The binder covers a surface of a Lactobacillaceae redox protein, a regulator of disulfide bond formation, where the edge of a β-sheet runs beside a helix. The binder's fifth strand pairs with that edge through backbone hydrogen bonds, while neighboring strands face the helix and the target's N-terminal loop. All structures and outcomes described here come from computation rather than measurement.

Target sequence: MDEPKSGGGTNTGMNPVEMELCSLGTSLQETAARLAADQTFSYQKMTVNLEGDLDPAGFTGKDPNVRNGFQEIRLALDFETQATQAECEAFADRVEAACPMAQMLRHGVKVSVDKVEVV

Starting binder sequence: SLARVADFALRRQVGDPDAEDIEIEVSEDGRVATASIGFRASPDIWEDFMVRVTEDDDGNHTIQRFRVISDTGGDITYTETYEPLSEELKALIN

In silico complex, binder last:
């Protein structure tokens, strides 16, 4: 059952969509570590679970009514800690609010094309 | 070296001490090492595992463990843990 095999197509790096989720997860971990440094909340381990949904009809262009890109990203945080559930929930809210990538995704950031040039 | 730690931890995470396709990257200053491996679990599902070991400016060590599952139907699942490097794993640095 455990037949390890390299991922197809020279998997030396994740594809861009997977990298986007990894960037979000890493940013959440770094934000949590920064907020926990003042020791108002303490944990031994935080696990970040992210699920992202892409609709192939959107990114293949087959249906112009389906938005290209993630349709939804869902976050779950698991804590190994002596803190209570309520304390974990409050900390998780602080982490998301202070995480730049989470805020950019939640609220959107304007992306514009300033220049196109043939060189 | 941190590369030894990352390699060992990745093999443990995937349950395959004899894995042959592990890719290892080390930063120029030697303070970050990453080991990764990918599996085709089925025709439609890919799994990628990565371990990253980091030494900060104060000499403290942390380990991150990543698992990414990709489905050709468009679903991607990402799990990551972050914790201080255990004493067992620290022993492998040298």
């Amino acid at each position: 059952m455990d037949e390890p095999k390299s991922g197809g197509g020279t998997n030396t790096g994740m594809n861009p969509v997977e990298m986007e989720l990894c960037s979000l997860g890493t940013s959440l971990q770094e934000t949590a570590a920064r907020l926990a440094a003042d020791q108002t909340f303490s944990y031994q381990k935080m696990t970040v679970n992210l699920e992202g949904d892409l609709d192939p009809a959107g990114f293949t262009g087959k249906d112009p009514n389906v938005r290209n890109g993630f349709q939804e990203i869902r976050l779950a945080l698991d804590f190994e800690t002596q803190a209570t559930q309520a304390e974990c929930e409050a900390f998780a809210d602080r982490v998301e609010a202070a995480c730049p990538m989470a805020q950019m995704l939640r609220h959107g950031v304007k992306v514009s094309v300033d220049k196109v040039e043939v060189v | 070296s941190l590369a030894r730690v990352a390699d060992f931890a990745l093999r443990r995470q995937v349950g395959d001490p004899d894995a042959e396709d592990i890719e290892i990257e080390v930063s120029e200053d030697g303070r970050v090492a990453t080991a990764s491996i990918g599996f085709r679990a089925s025709p439609d599902i890919w799994e990628d595992f990565m371990v990253r070991v980091t030494e900060d400016d104060d000499g403290n060590h942390t380990i991150q463990r990543f698992r990414v599952i990709s489905d050709t139907g468009g679903d991607i699942t990402y799990t990551e843990t972050y914790e201080p490097l255990s004493e067992e794993l620290k022993a492998l640095i040298n």

Each round makes replacements in the binder and compares the result with the baseline, the best design up to that point.

The first round changes aspartate 16 to alanine and glutamate 23 to leucine, and predicted binding stays about the same. Binder Asp16, in a loop, only grazes target Pro4, and alanine makes no lasting contact. On the first strand, Glu23 brushes target Asn11, while leucine brushes Asn11 and Thr12. Neither acid appears to contribute much, and the starting design remains the baseline.

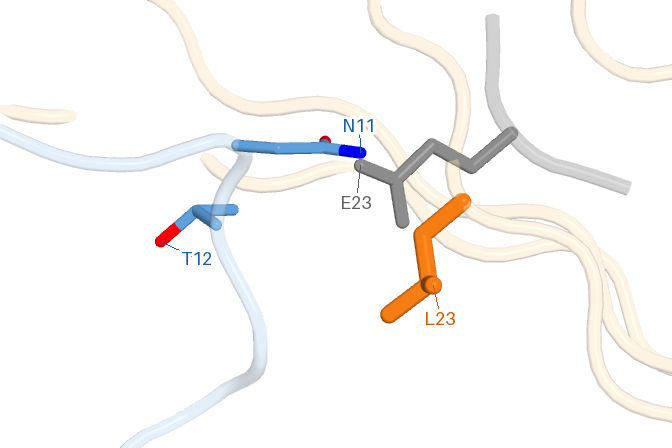
Glutamate 23 to leucine is shown near target Asn11 and Thr12, with the old side chain in gray, the new one in orange and target residues in blue. The close-ups each come from a single predicted structure, whose polar contacts are dashed; the description keeps to bonds found in a majority of the models.

Changing aspartate 48 to threonine together with tyrosine 78 to valine is predicted to improve binding greatly. Binder Asp48, on the third strand, holds its negative charge close to target Glu18, whereas the neutral threonine rests against target Met14. On the fifth strand, Val78 keeps the tyrosine's contacts with target Leu21, Cys22 and Leu50 and its backbone pairing with Leu50, giving up only Gly25. Relief of charge repulsion may explain the gain, as may the fit of a compact, β-branched residue between helix and sheet, but the two effects cannot be separated. Both replacements enter the baseline.

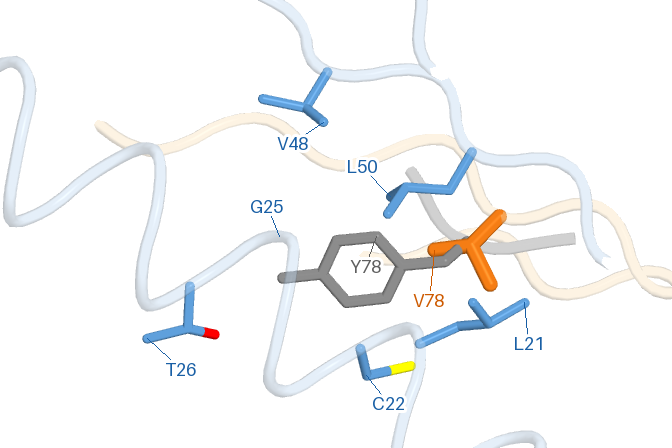
Tyrosine 78 to valine is shown among target Leu21, Cys22, Gly25 and Leu50.

The next round, threonine 77 to valine with tyrosine 82 to alanine, is computed to be neutral. Both fifth-strand positions keep their target partners, Glu51 for position 77 and Gln29 for position 82, although binder Ser36 loses a hydrogen bond to the backbone of target Thr12. The aromatic ring seems dispensable in this setting. The pair is not carried forward.

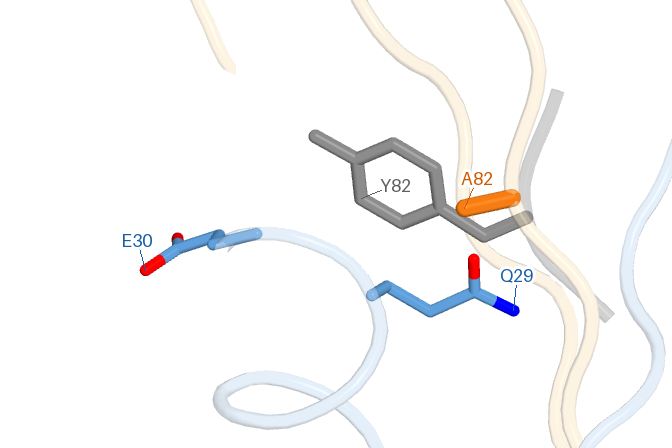
Tyrosine 82 to alanine is shown beside target Gln29 and Glu30.

With serine 27 to aspartate, the design is predicted to bind much as before. Neither side chain at this binder loop position stays in contact with the target, so the added charge has no evident partner. The baseline stands.

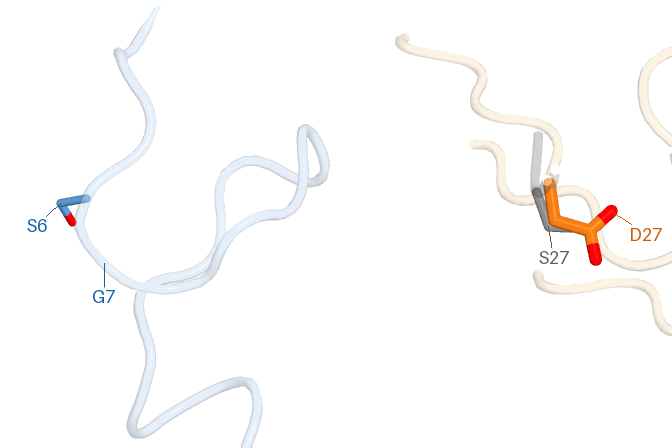
Serine 27 to aspartate is shown with target Ser6 and Gly7.

Replacement of the charge at one site, aspartate 75 to arginine, is computed to be favorable. Binder Asp75, on the fifth strand, sits near another acid, target Asp53. Arginine instead forms salt bridges with target Glu51 and Asp53 and lies against Glu51. It also approaches the like charge of target Arg74, but turning repulsion into attraction at the acidic pair probably outweighs that cost. Elsewhere, binder Glu23 trades its contact with target Asn11 for a hydrogen bond to Thr12, and binder Ser36 loses its bond to the Thr12 backbone. Arg75 joins the baseline.

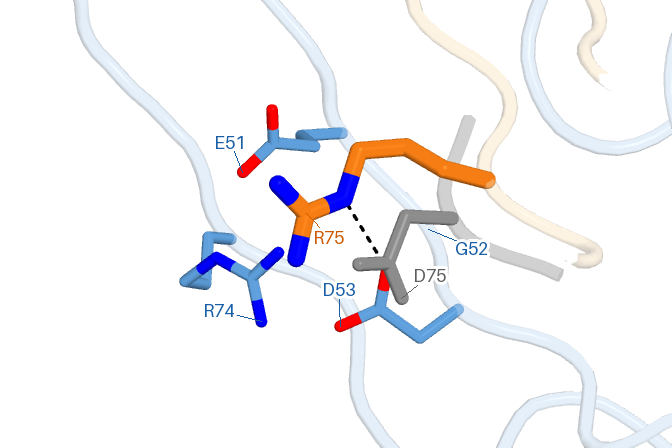
Aspartate 75 to arginine is shown with target Glu51, Asp53 and Arg74.

Glutamate 20 to phenylalanine, combined with phenylalanine 39 to glutamate, leaves predicted binding essentially unchanged. Binder loop position 20 has no stable contact in either form. Phe39, on the second strand, leans on target Lys5 in this baseline, and glutamate gives up that contact. The hydrogen bond from binder Glu23 to target Thr12 also disappears, as does the packing of binder Thr77 against target Glu51. These interactions seem to carry little weight, and neither replacement is kept.

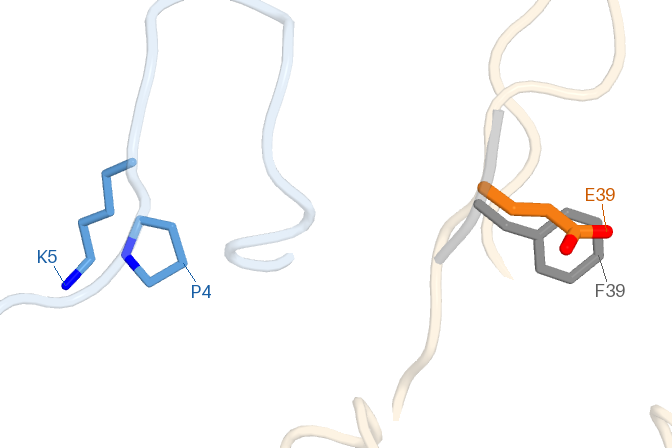
Phenylalanine 39 to glutamate is shown near target Pro4 and Lys5.

A round pairing tryptophan 46 to leucine with glycine 73 to tyrosine is computed to make little difference. On the binder's third strand, Trp46 skims target Asn11, whereas leucine settles against target Pro4. Loop position 73 only lightly touches target Leu54 and Pro56, even as tyrosine, so the added ring finds no substantial surface to cover. The baseline is retained.

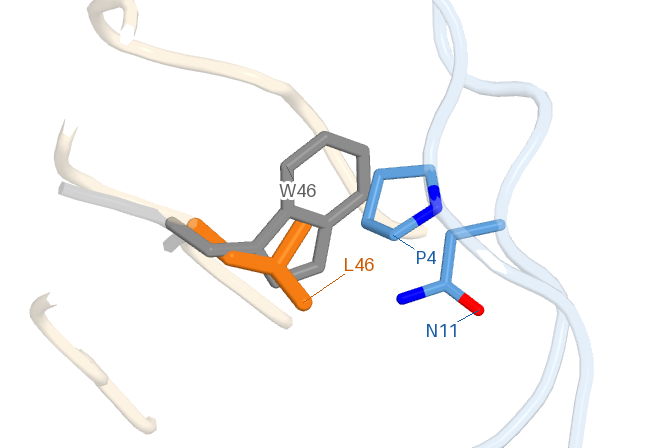
Tryptophan 46 to leucine is shown with target Pro4 and Asn11.

Changing glutamate 23 to tyrosine and glutamate 83 to aspartate is predicted neither to improve nor to impair binding. Binder Tyr23 packs against target Asn11 in place of the glutamate's hydrogen bond to Thr12. On the fifth strand, Asp83 turns a glancing contact with target Lys45 into packing and a salt bridge. The effects may cancel, or both may be small, and the pair is set aside.

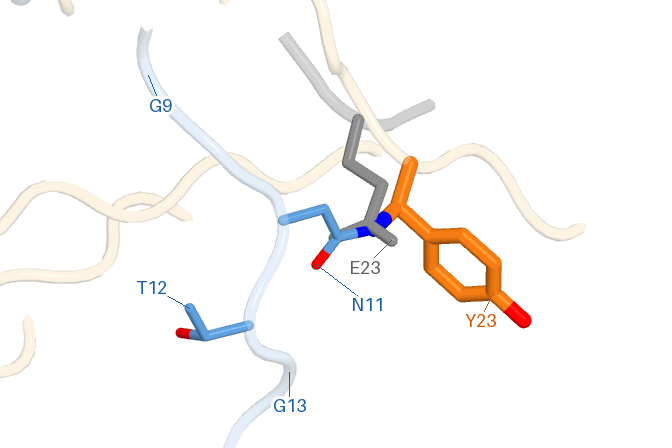
Glutamate 23 to tyrosine is shown beside target Gly9, Asn11, Thr12 and Gly13.

Tyrosine 82 to isoleucine is computed to be neutral. Both side chains lie against target Gln29, as alanine does in the earlier paired round, which suggests that this contact makes few demands on size or shape. The binder keeps Tyr82.

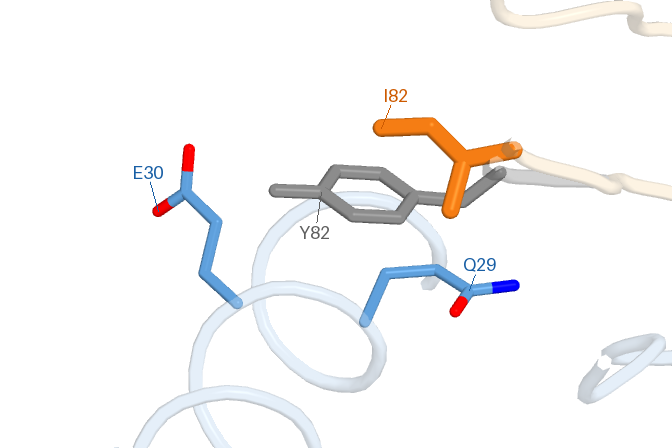
Tyrosine 82 to isoleucine is shown with target Gln29 and Glu30.

For phenylalanine 39 to tyrosine, predicted binding is level with the baseline. The tyrosine does not maintain the contact with target Lys5, and the links from binder Glu23 to target Thr12 and from binder Thr77 to target Glu51 are again lost. Since glutamate is also tolerated here, the Lys5 contact is probably incidental. Phe39 stays.

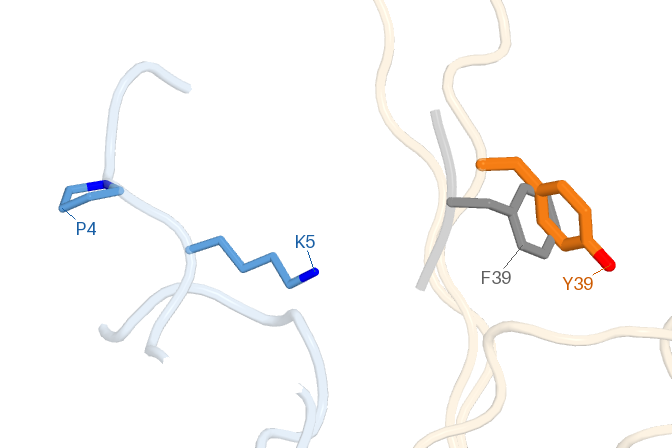
Phenylalanine 39 to tyrosine is shown near target Pro4 and Lys5.

The design carrying glutamate 80 to isoleucine is predicted to bind better. Binder Glu80, on the fifth strand, touches and hydrogen bonds to target Gln29 while its backbone pairs with target Val48. Isoleucine preserves the pairing, has a backbone hydrogen bond to Gln29, and extends the packing along the target helix to Cys22 and Gly25. Because glycine has no side chain, it leaves a shallow hollow that plausibly suits a branched hydrocarbon better than a carboxylate, which is costly to bury.

Nearby adjustments may also contribute. Binder Arg52 gains a salt bridge with target Glu30, binder Gln64 moves its hydrogen bond from target Thr26 to Gln29, and binder Tyr82 reaches target Ala33. Binder Glu23 loses its bond to target Thr12, and binder Thr77 loosens from target Glu51. The Ile80 design becomes the baseline.

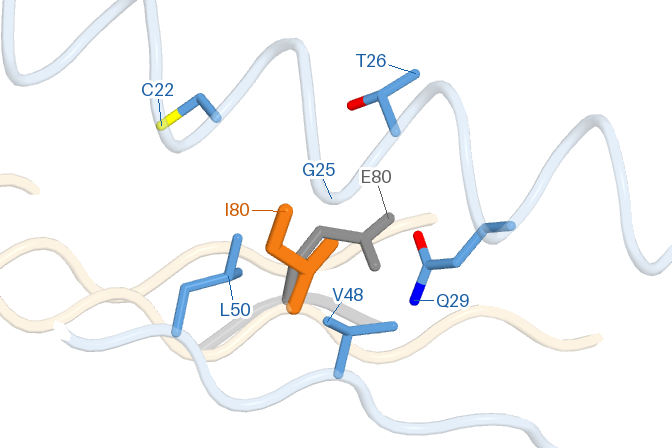
Glutamate 80 to isoleucine is shown among target Cys22, Gly25, Gln29 and Val48.

Isoleucine 37 to glutamine has no appreciable effect on predicted binding. This second-strand position grazes target Asn11 as isoleucine and Thr10 as glutamine, and the new amide finds no steady hydrogen bond with the target. The replacement is dropped.

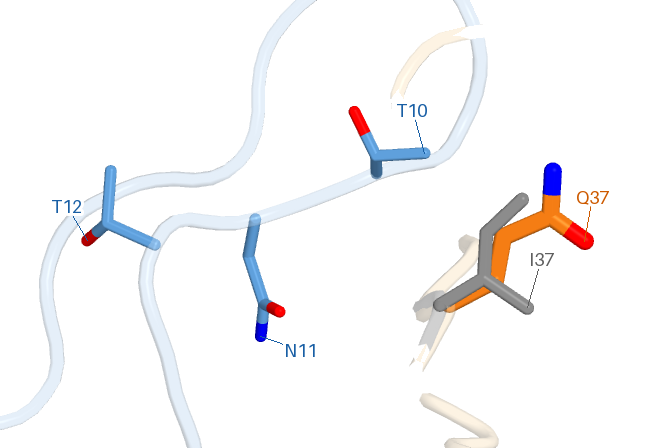
Isoleucine 37 to glutamine is shown with target Thr10, Asn11 and Thr12.

Threonine 81 to tyrosine is predicted to impair binding. Binder Thr81 rests against both Lys45 and Thr47 on the target's edge strand, whereas tyrosine retains only Thr47. A new salt bridge between binder Glu83 and target Lys45 does not make up the difference. The small, β-branched threonine likely fits its neighbors across the paired strands better than a bulky ring does, and it remains in the baseline.

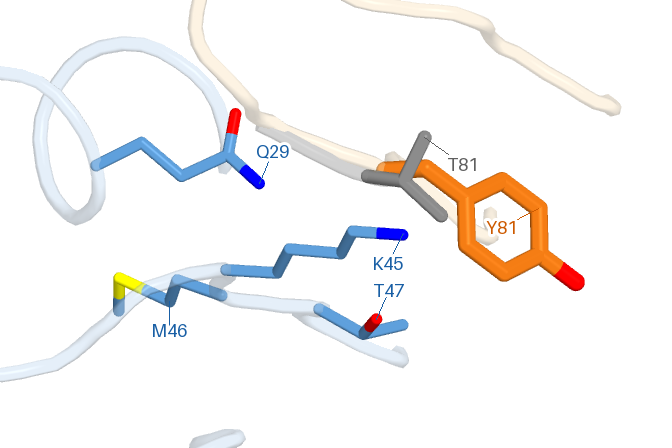
Threonine 81 to tyrosine is shown beside target Lys45, Met46 and Thr47.

With tryptophan 46 to tyrosine, the design is predicted to bind about equally well. In the current baseline, binder Trp46 lies against target Lys5, and tyrosine does the same. Either ring appears adequate, and tryptophan is retained.

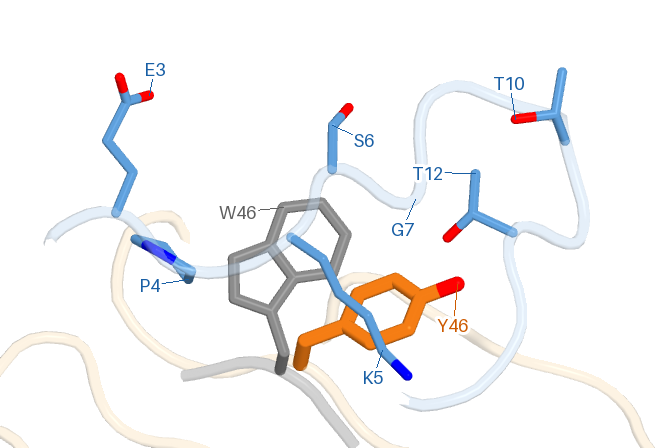
Tryptophan 46 to tyrosine is shown with target loop residues including Pro4, Lys5 and Ser6.

Aspartate 21 to asparagine is computed to be neither favorable nor unfavorable. Binder Asp21, in a loop, contacts target Asn11 and makes a backbone hydrogen bond to it. Asparagine instead bonds to the backbone of target Gly9 and touches Thr10. Meanwhile, binder Glu23 picks up packing and a hydrogen bond with target Asn11, and binder Ile37 meets target Gly9. One set of loop contacts seems as good as the other, so the baseline holds.

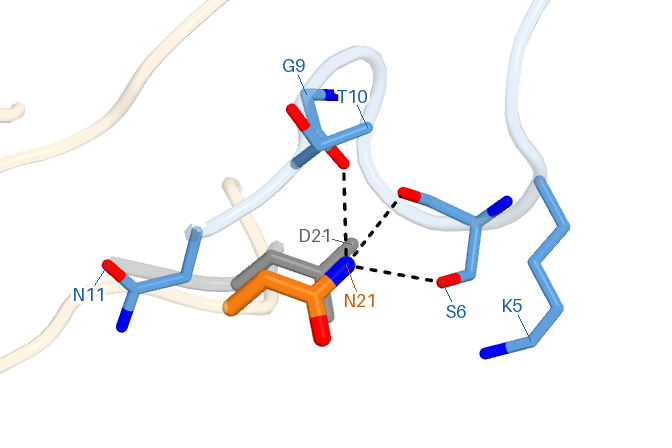
Aspartate 21 to asparagine is shown near target Gly9, Thr10 and Asn11.

Changing isoleucine 37 to lysine leaves predicted binding about where it is. The isoleucine's faint contact with target Asn11 disappears, and lysine finds no lasting partner. As with glutamine, the result suggests a position at the margin of the interface. The binder keeps Ile37.

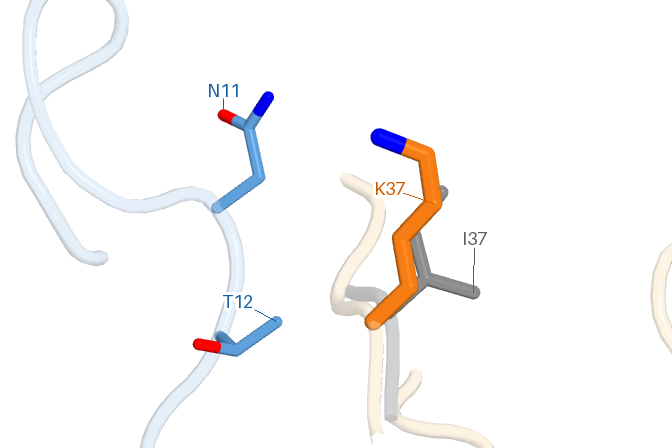
Isoleucine 37 to lysine is shown with target Asn11 and Thr12.

Threonine 77 to histidine is computed to be neutral. Binder Thr77 now only brushes target Leu50 and Glu51, whereas histidine packs against Glu51 and hydrogen bonds to it. The contacts alone do not explain why this brings no gain, and the replacement is not adopted.

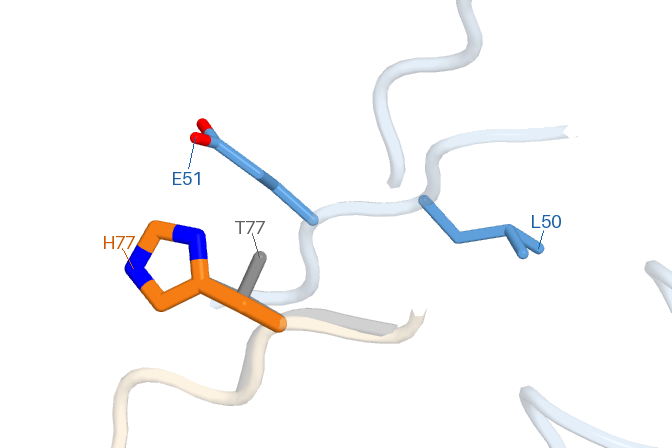
Threonine 77 to histidine is shown beside target Leu50 and Glu51.

The best design overall carries aspartate 48 to threonine, aspartate 75 to arginine, tyrosine 78 to valine and glutamate 80 to isoleucine. It is predicted to bind far better than the starting design, and its interface is modelled with confidence.

Final binder sequence: SLARVADFALRRQVGDPDAEDIEIEVSEDGRVATASIGFRASPDIWETFMVRVTEDDDGNHTIQRFRVISDTGGRITVTITYEPLSEELKALIN

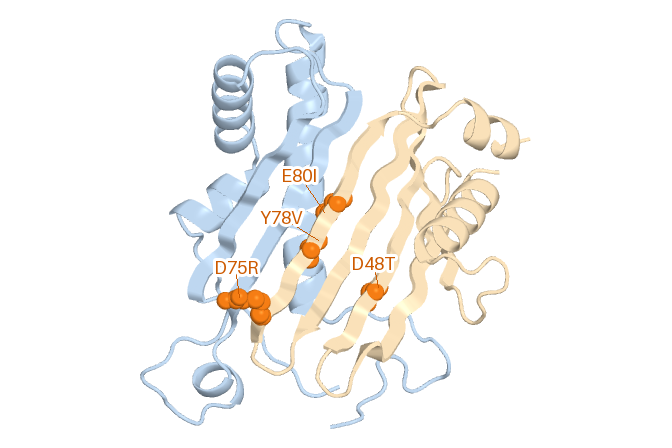
The whole final complex is shown with the target in pale blue, the binder in pale orange and the side chains that differ from the start as orange spheres.

Against this target, the predictions favor a binder strand that extends the target's sheet, with the backbones of binder positions 74, 76, 78, 80 and 82 pairing with target Leu54, Gly52, Leu50, Val48 and Met46. On the side facing the target helix, they favor branched hydrophobic residues: binder Ile76, Val78 and Ile80 cover the stretch from target Val17 to Gln29, although only Ile80 is tested alone. On the opposite side, they favor arginine at binder position 75, next to target Glu51 and Asp53, and a compact threonine at 81, against target Lys45 and Thr47. The neighboring binder strands complete the modelled interface, with Thr48, Met50 and Val68 around target Met14, Phe66 on target Cys22, and Ser70, Gln64 and Arg52 supplying polar partners for target Glu18, Gln29 and Glu30, respectively.

The predictions argue against an acid at binder position 75 or 80 and a bulky ring at 81. An acid at 48 and tyrosine at 78 are also suspect, though they are only ever replaced together. Contacts with the target's N-terminal loop up to Thr12 come and go with little computed effect, so the predictions favor attention to shape and charge along the paired strand and the helix beside it.